Student: The target is a disease resistance R13L4/SHOC-2-like LRR domain-containing protein from Poaceae: MVTELYNLRYLDFSHTKVKQIPASFRKLVNLQVLDLRFSYVEELPLEVTMLTNLRHLHVSAVYEFQERSLNCFSATNIPGNICRLKNLQALQTVSANKDLVSQLGNLTLMRSLAIMKVRQSYIAELWSSLTKMPNLSRLFISAYDMDEILDLKMLKPLPNLKLF

The starting nanobody, numbered sequentially, is: QVQLQESGGGLVQAGGSLRLSCAASERVERLDAVGWFRQAPGREREFLAQILRVGDLTYYAESVKDRTTISRDNAKNTVYLEMNNLNADDTGIYFCAALSLDLDDVNPFFNYWGQGTQVTVSS

Tutor: All structures and binding outcomes here are computed, not measured.

Student: Is predicted binding enhanced by the D102→A/F109→W variant?

Tutor: Yes, enhanced, so it becomes the parent. In CDR3, W109 keeps the phenylalanine's contacts with target L70 and F140 and adds a hydrogen bond to N71, plausibly through its indole NH. Position 102 bonds to target R37 through its backbone, which alanine preserves. Either substitution could be responsible.

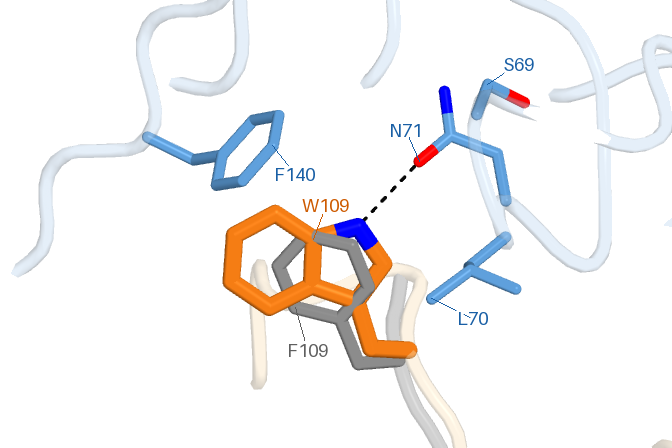
F109→W beside target L70, N71 and F140, with the old side chain gray, the new one orange and target residues blue. Each close-up shows one of several predicted models, with close polar atoms joined by dashes; the description keeps to bonds found in a majority of the models.

Student: Is S100→H/L103→F something I'd regret ordering, going by predicted binding?

Tutor: No, it improves, and both substitutions carry forward. Like leucine, F103 meets target H58 with side chain and backbone, but its ring also reaches V33 and H56, though a bond to Q92 goes. Neither residue at 100 makes steady contact, so F103 is the likelier contributor.

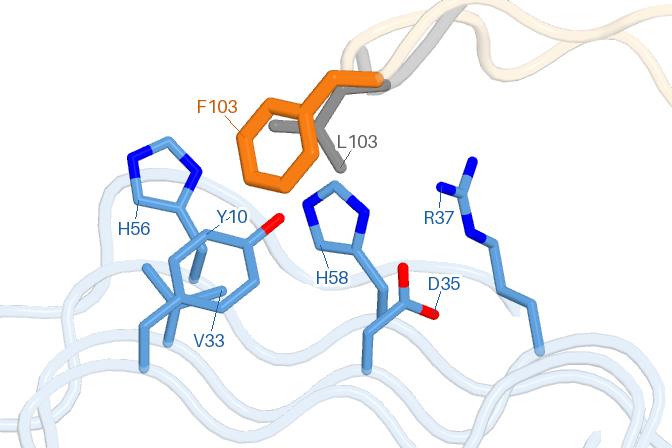
L103→F with target V33, H56 and H58.

Student: What is the expected affinity change for R53→K?

Tutor: None to speak of, so the parent stays. Both long, positive side chains lie against target H15 from CDR2, and arginine's guanidinium appears dispensable.

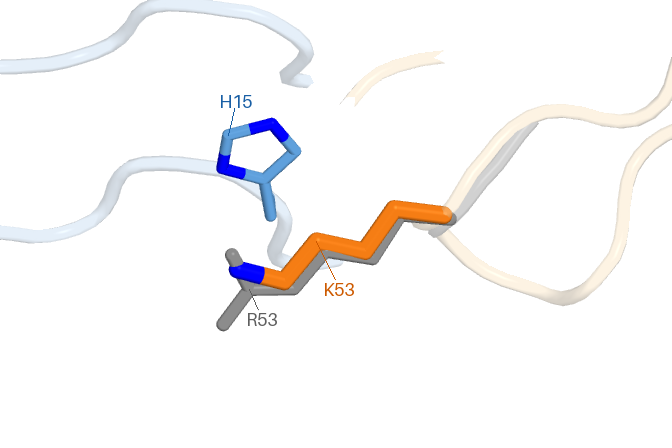
R53→K next to target H15.

Student: Does D105→E/P108→I enhance modelled binding?

Tutor: No, it is greatly diminished. E105 gains a backbone bond to target Q92. I108 retains proline's backbone bond to C72 and its contacts with F73, M116 and F140, but loses N71. Proline's rigidity may matter to CDR3, though this pair cannot isolate it.

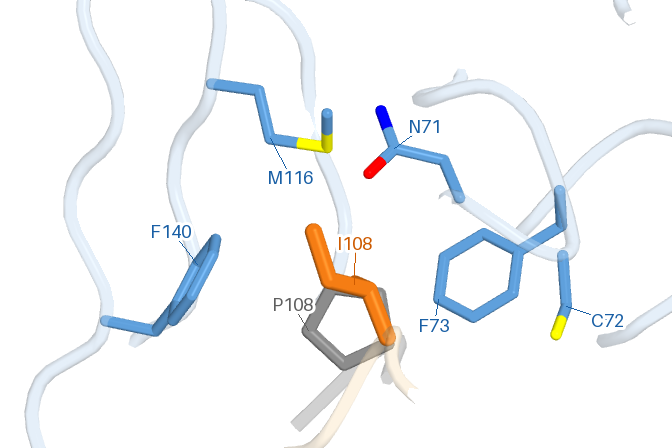
P108→I among target N71, C72, F73, M116 and F140.

Student: Would the predictions make me regret ordering D32→L/L57→F?

Tutor: Probably; binding gets much worse, and the nanobody can no longer be placed confidently. In the parent, CDR1's D32 hydrogen-bonds to target H15 and touches F38, while CDR2's L57 rests on V62. Leucine's side chain cannot hydrogen-bond, and phenylalanine may be too bulky, but the blame is uncertain.

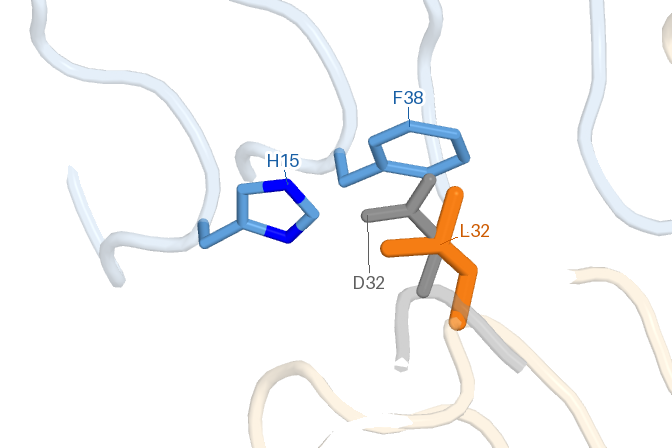
D32→L with target H15 and F38.

Student: How is affinity expected to change with V54→F/F103→I?

Tutor: A large decrease. I103 keeps only side-chain contact with target H58, giving up V33, H56 and the backbone bond. In CDR2, F54 trades target V62 for K17. The losses fit a preference for a flat ring at 103, although F54 may also hurt.

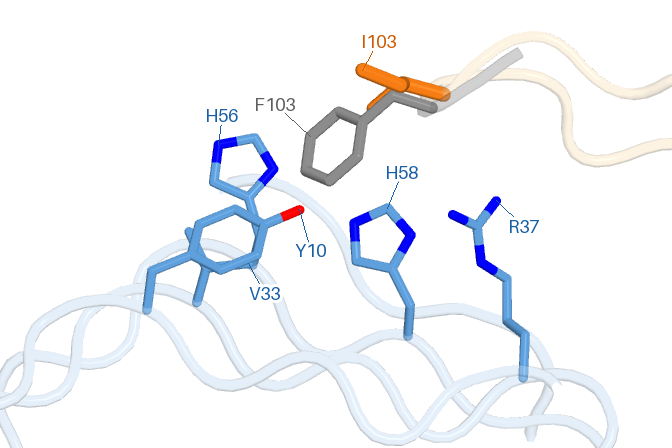
F103→I near target V33, H56 and H58.

Student: Is computed binding enhanced by L101→Q?

Tutor: Yes, and this is the new parent. Both residues only graze target R37, F38 and F73, so their contacts don't explain it. Elsewhere, A102 regains its backbone bond to R37 and W109 its contact with L70, while framework F47 loses L70. Glutamine may help CDR3 settle.

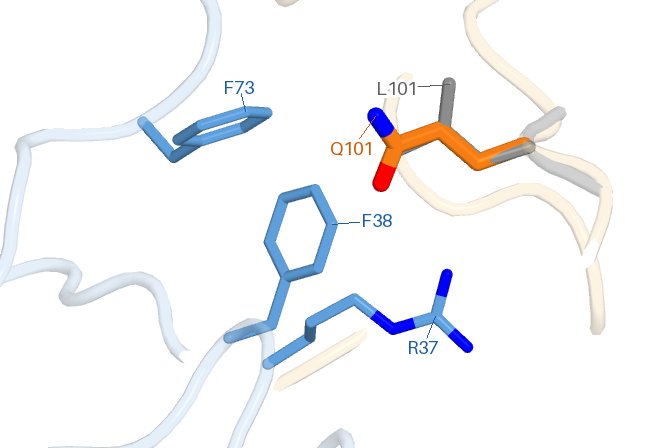
L101→Q beside target R37, F38 and F73.

Student: Is Q50→M/L57→Q an order I'd regret, on predicted binding?

Tutor: Not really; binding is unchanged, and the parent stands. In CDR2, M50 keeps target F65 and adds C72, while Q57 leaves V62 and merely brushes Y40. A gain and a loss may cancel, or neither may matter much.

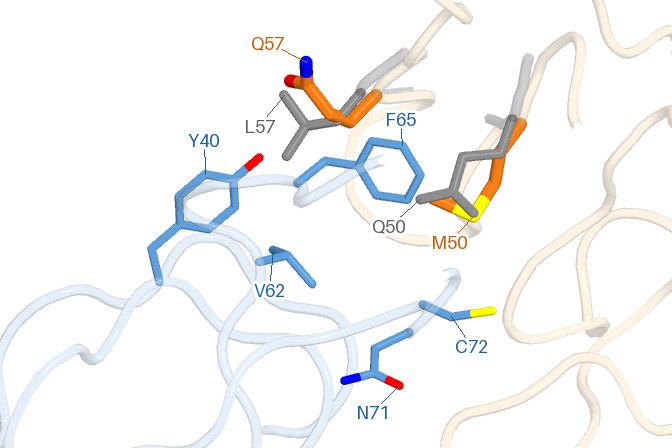
Q50→M/L57→Q with target Y40, V62, F65 and C72.

Student: What affinity change is expected for L57→I?

Tutor: Essentially none, so leucine stays. Isoleucine is similarly hydrophobic, keeps target V62 and also touches Y40. An added contact need not bring a benefit.

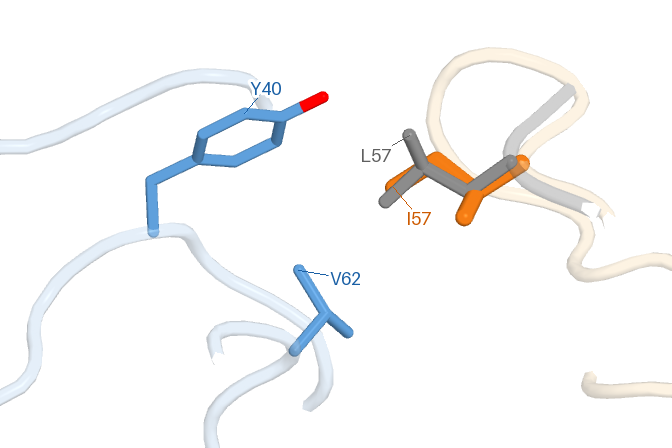
L57→I near target Y40 and V62.

Student: Does Y59→W/F110→I enhance predicted binding?

Tutor: No, it is diminished. CDR2's Y59 hydrogen-bonds to the backbone of target V62 and leans on F65. Tryptophan, lacking the hydroxyl, loses both and instead touches V62, Y63, E64 and C72. In CDR3, I110 loses the phenylalanine's contact with C72. Neighboring contacts shift too, and either substitution could be at fault.

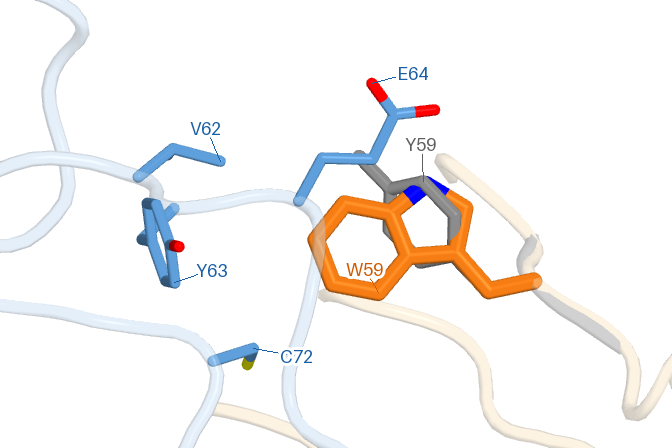
Y59→W with target V62, Y63, E64 and C72, the old binder overlaid on the new pose.

Student: Going by modelled binding, would I regret ordering Q101→V?

Tutor: Probably; it gets far worse. Glutamine skims target R37, F38 and F73, and valine only R37, too small a difference to explain the drop. Since leucine also trails glutamine, this position may favor polarity, and valine's branching near the backbone could strain the loop.

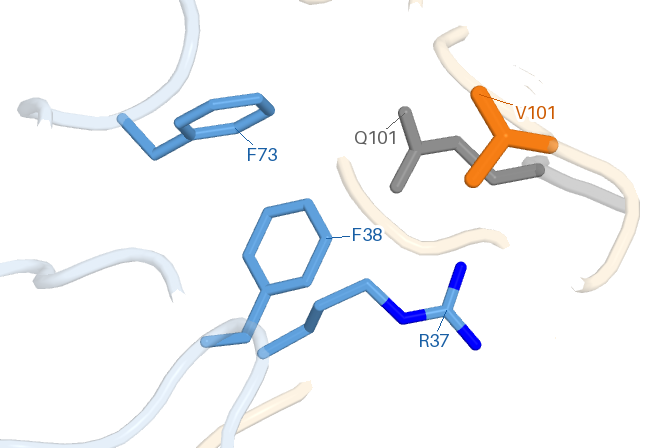
Q101→V beside target R37, F38 and F73.

Student: What is the expected affinity change for V54→L/L57→V?

Tutor: None to speak of, and neither carries forward. V54 touches target H15, T16, F38, Y40 and V62; leucine keeps only T16 and adds K17. V57 moves from V62 to Y40. Binder D56 gains a salt bridge to K17, perhaps compensating.

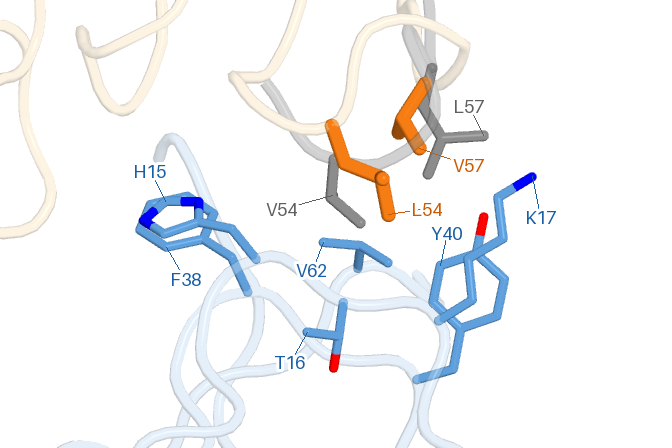
V54→L/L57→V with target H15, T16, K17, F38, Y40 and V62.

Student: Is predicted binding enhanced by V106→Y?

Tutor: No, sharply diminished. CDR3's V106 sits against target A114, R138 and F140. Tyrosine keeps these, adds Q92 and S112, and hydrogen-bonds to the R138 backbone. Those gains don't explain the loss; perhaps the site accommodates a large ring only at a cost to the loop's fit.

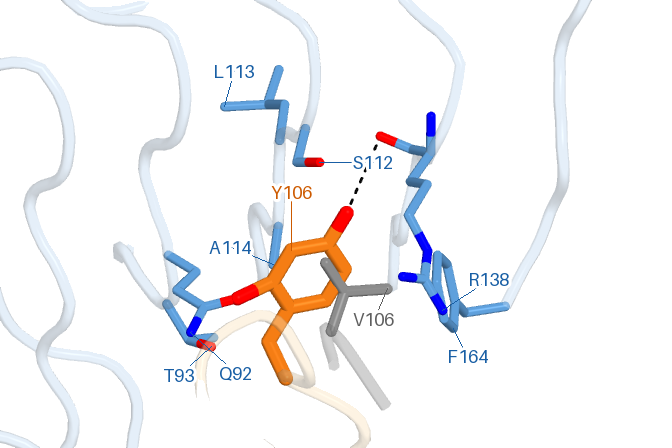
V106→Y among target Q92, S112, A114 and R138.

Student: Would computed binding make me regret ordering L57→N/V106→F?

Tutor: Probably; it gets much worse. N57 exchanges contact with target V62 for a hydrogen bond to Y40. F106 spreads beyond valine's site to Q92, L113, L139 and F164. Since tyrosine alone is so costly at 106, I suspect the ring, though N57 may contribute.

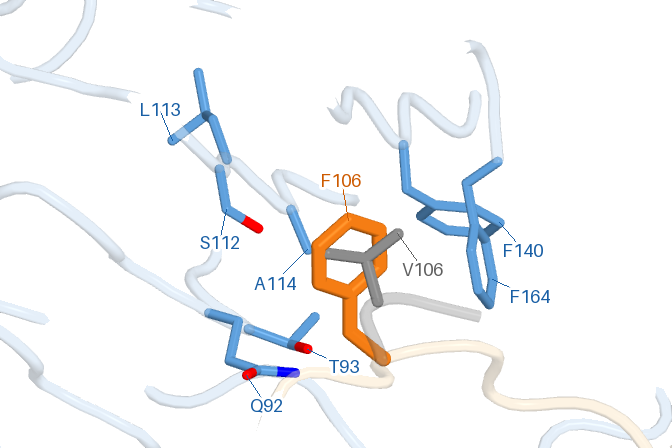
V106→F among target Q92, L113, A114, F140 and F164.

Student: What should I expect of affinity with A102→V/P108→R?

Tutor: A large predicted decrease. V102 loses the backbone bond to target R37. R108 hydrogen-bonds to Q92 and T93 but gives up M116. The bonds from F103 to H58 and W109 to N71 also vanish, suggesting that CDR3 is displaced by one or both substitutions.

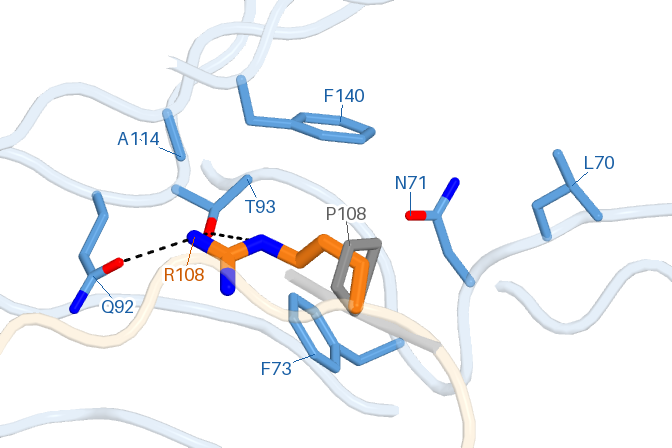
P108→R with target N71, F73, Q92, T93 and F140.

Student: Does P108→L enhance modelled binding?

Tutor: No, it is greatly diminished. Leucine keeps target N71, F73 and the C72 backbone bond, but trades M116 and F140 for T93. Binder V54 and L57 also lose V62. This isolates position 108, where proline's compact ring probably both fits the site and shapes the loop.

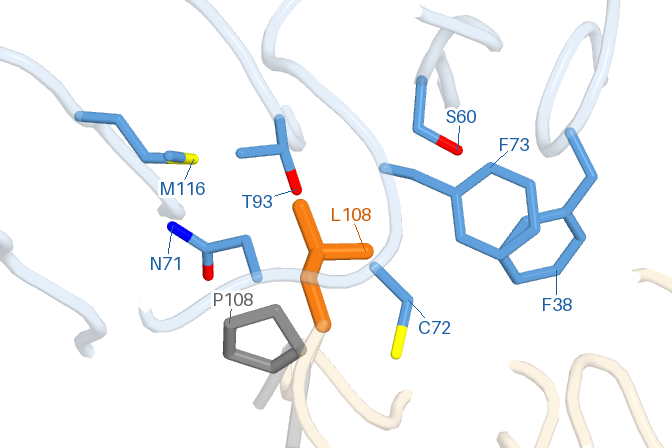
P108→L with target N71, C72, F73, T93 and M116.

Student: Is F110→Y something I'd regret ordering, on predicted binding?

Tutor: Not really; binding is unchanged, so the parent remains. Either ring touches target C72, and the hydroxyl adds no evident interaction.

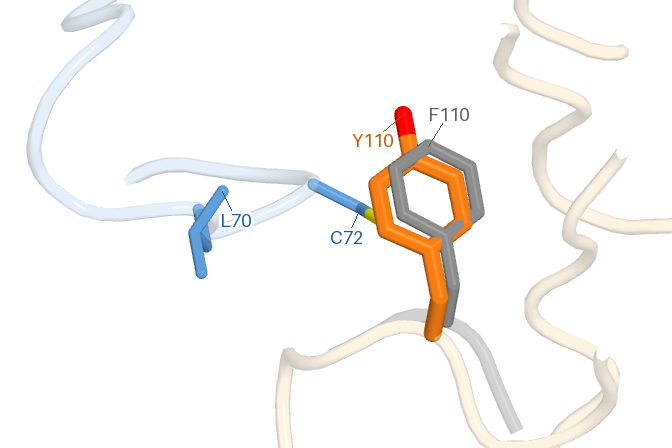
F110→Y beside target L70 and C72.

Student: Which design comes out best?

Tutor: The one carrying S100→H/L101→Q/D102→A/L103→F/F109→W, all in CDR3. It is predicted to bind far better than the start, with a moderately confident interface: QVQLQESGGGLVQAGGSLRLSCAASERVERLDAVGWFRQAPGREREFLAQILRVGDLTYYAESVKDRTTISRDNAKNTVYLEMNNLNADDTGIYFCAALHQAFDDVNPWFNYWGQGTQVTVSS

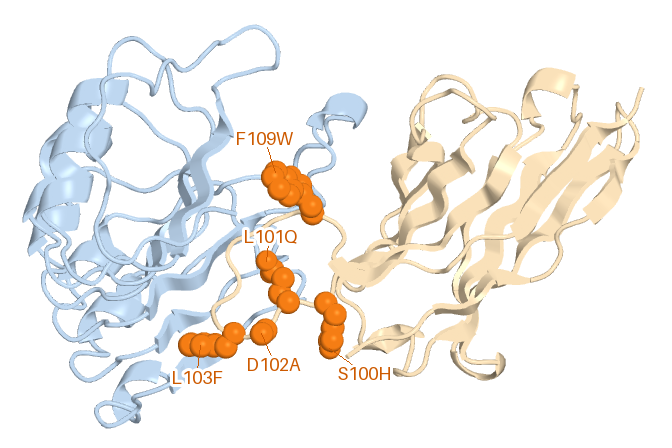
The final complex, with the target pale blue, the binder pale orange and side chains that differ from the start as orange spheres.

Student: What does this target want from a binder?

Tutor: The predictions favor a closely fitting CDR3. That means phenylalanine at 103 against target V33, H56 and H58, compact valine at 106 against A114, R138 and F140, proline at 108 by F73, M116 and F140, and tryptophan at 109 bonding to N71. Glutamine is preferred at 101, and alanine at 102 suffices for the backbone bond to R37. Either phenylalanine or tyrosine serves at 110.

Outside CDR3, they favor keeping D32 and Y59 for their hydrogen bonds to target H15 and V62, though that evidence comes from paired substitutions. Positions 53 and 57 tolerate conservative changes.

Avoid aromatic rings at 106, replacing P108, and valine at 101. On this surface, extra contacts alone do not mean better predicted binding.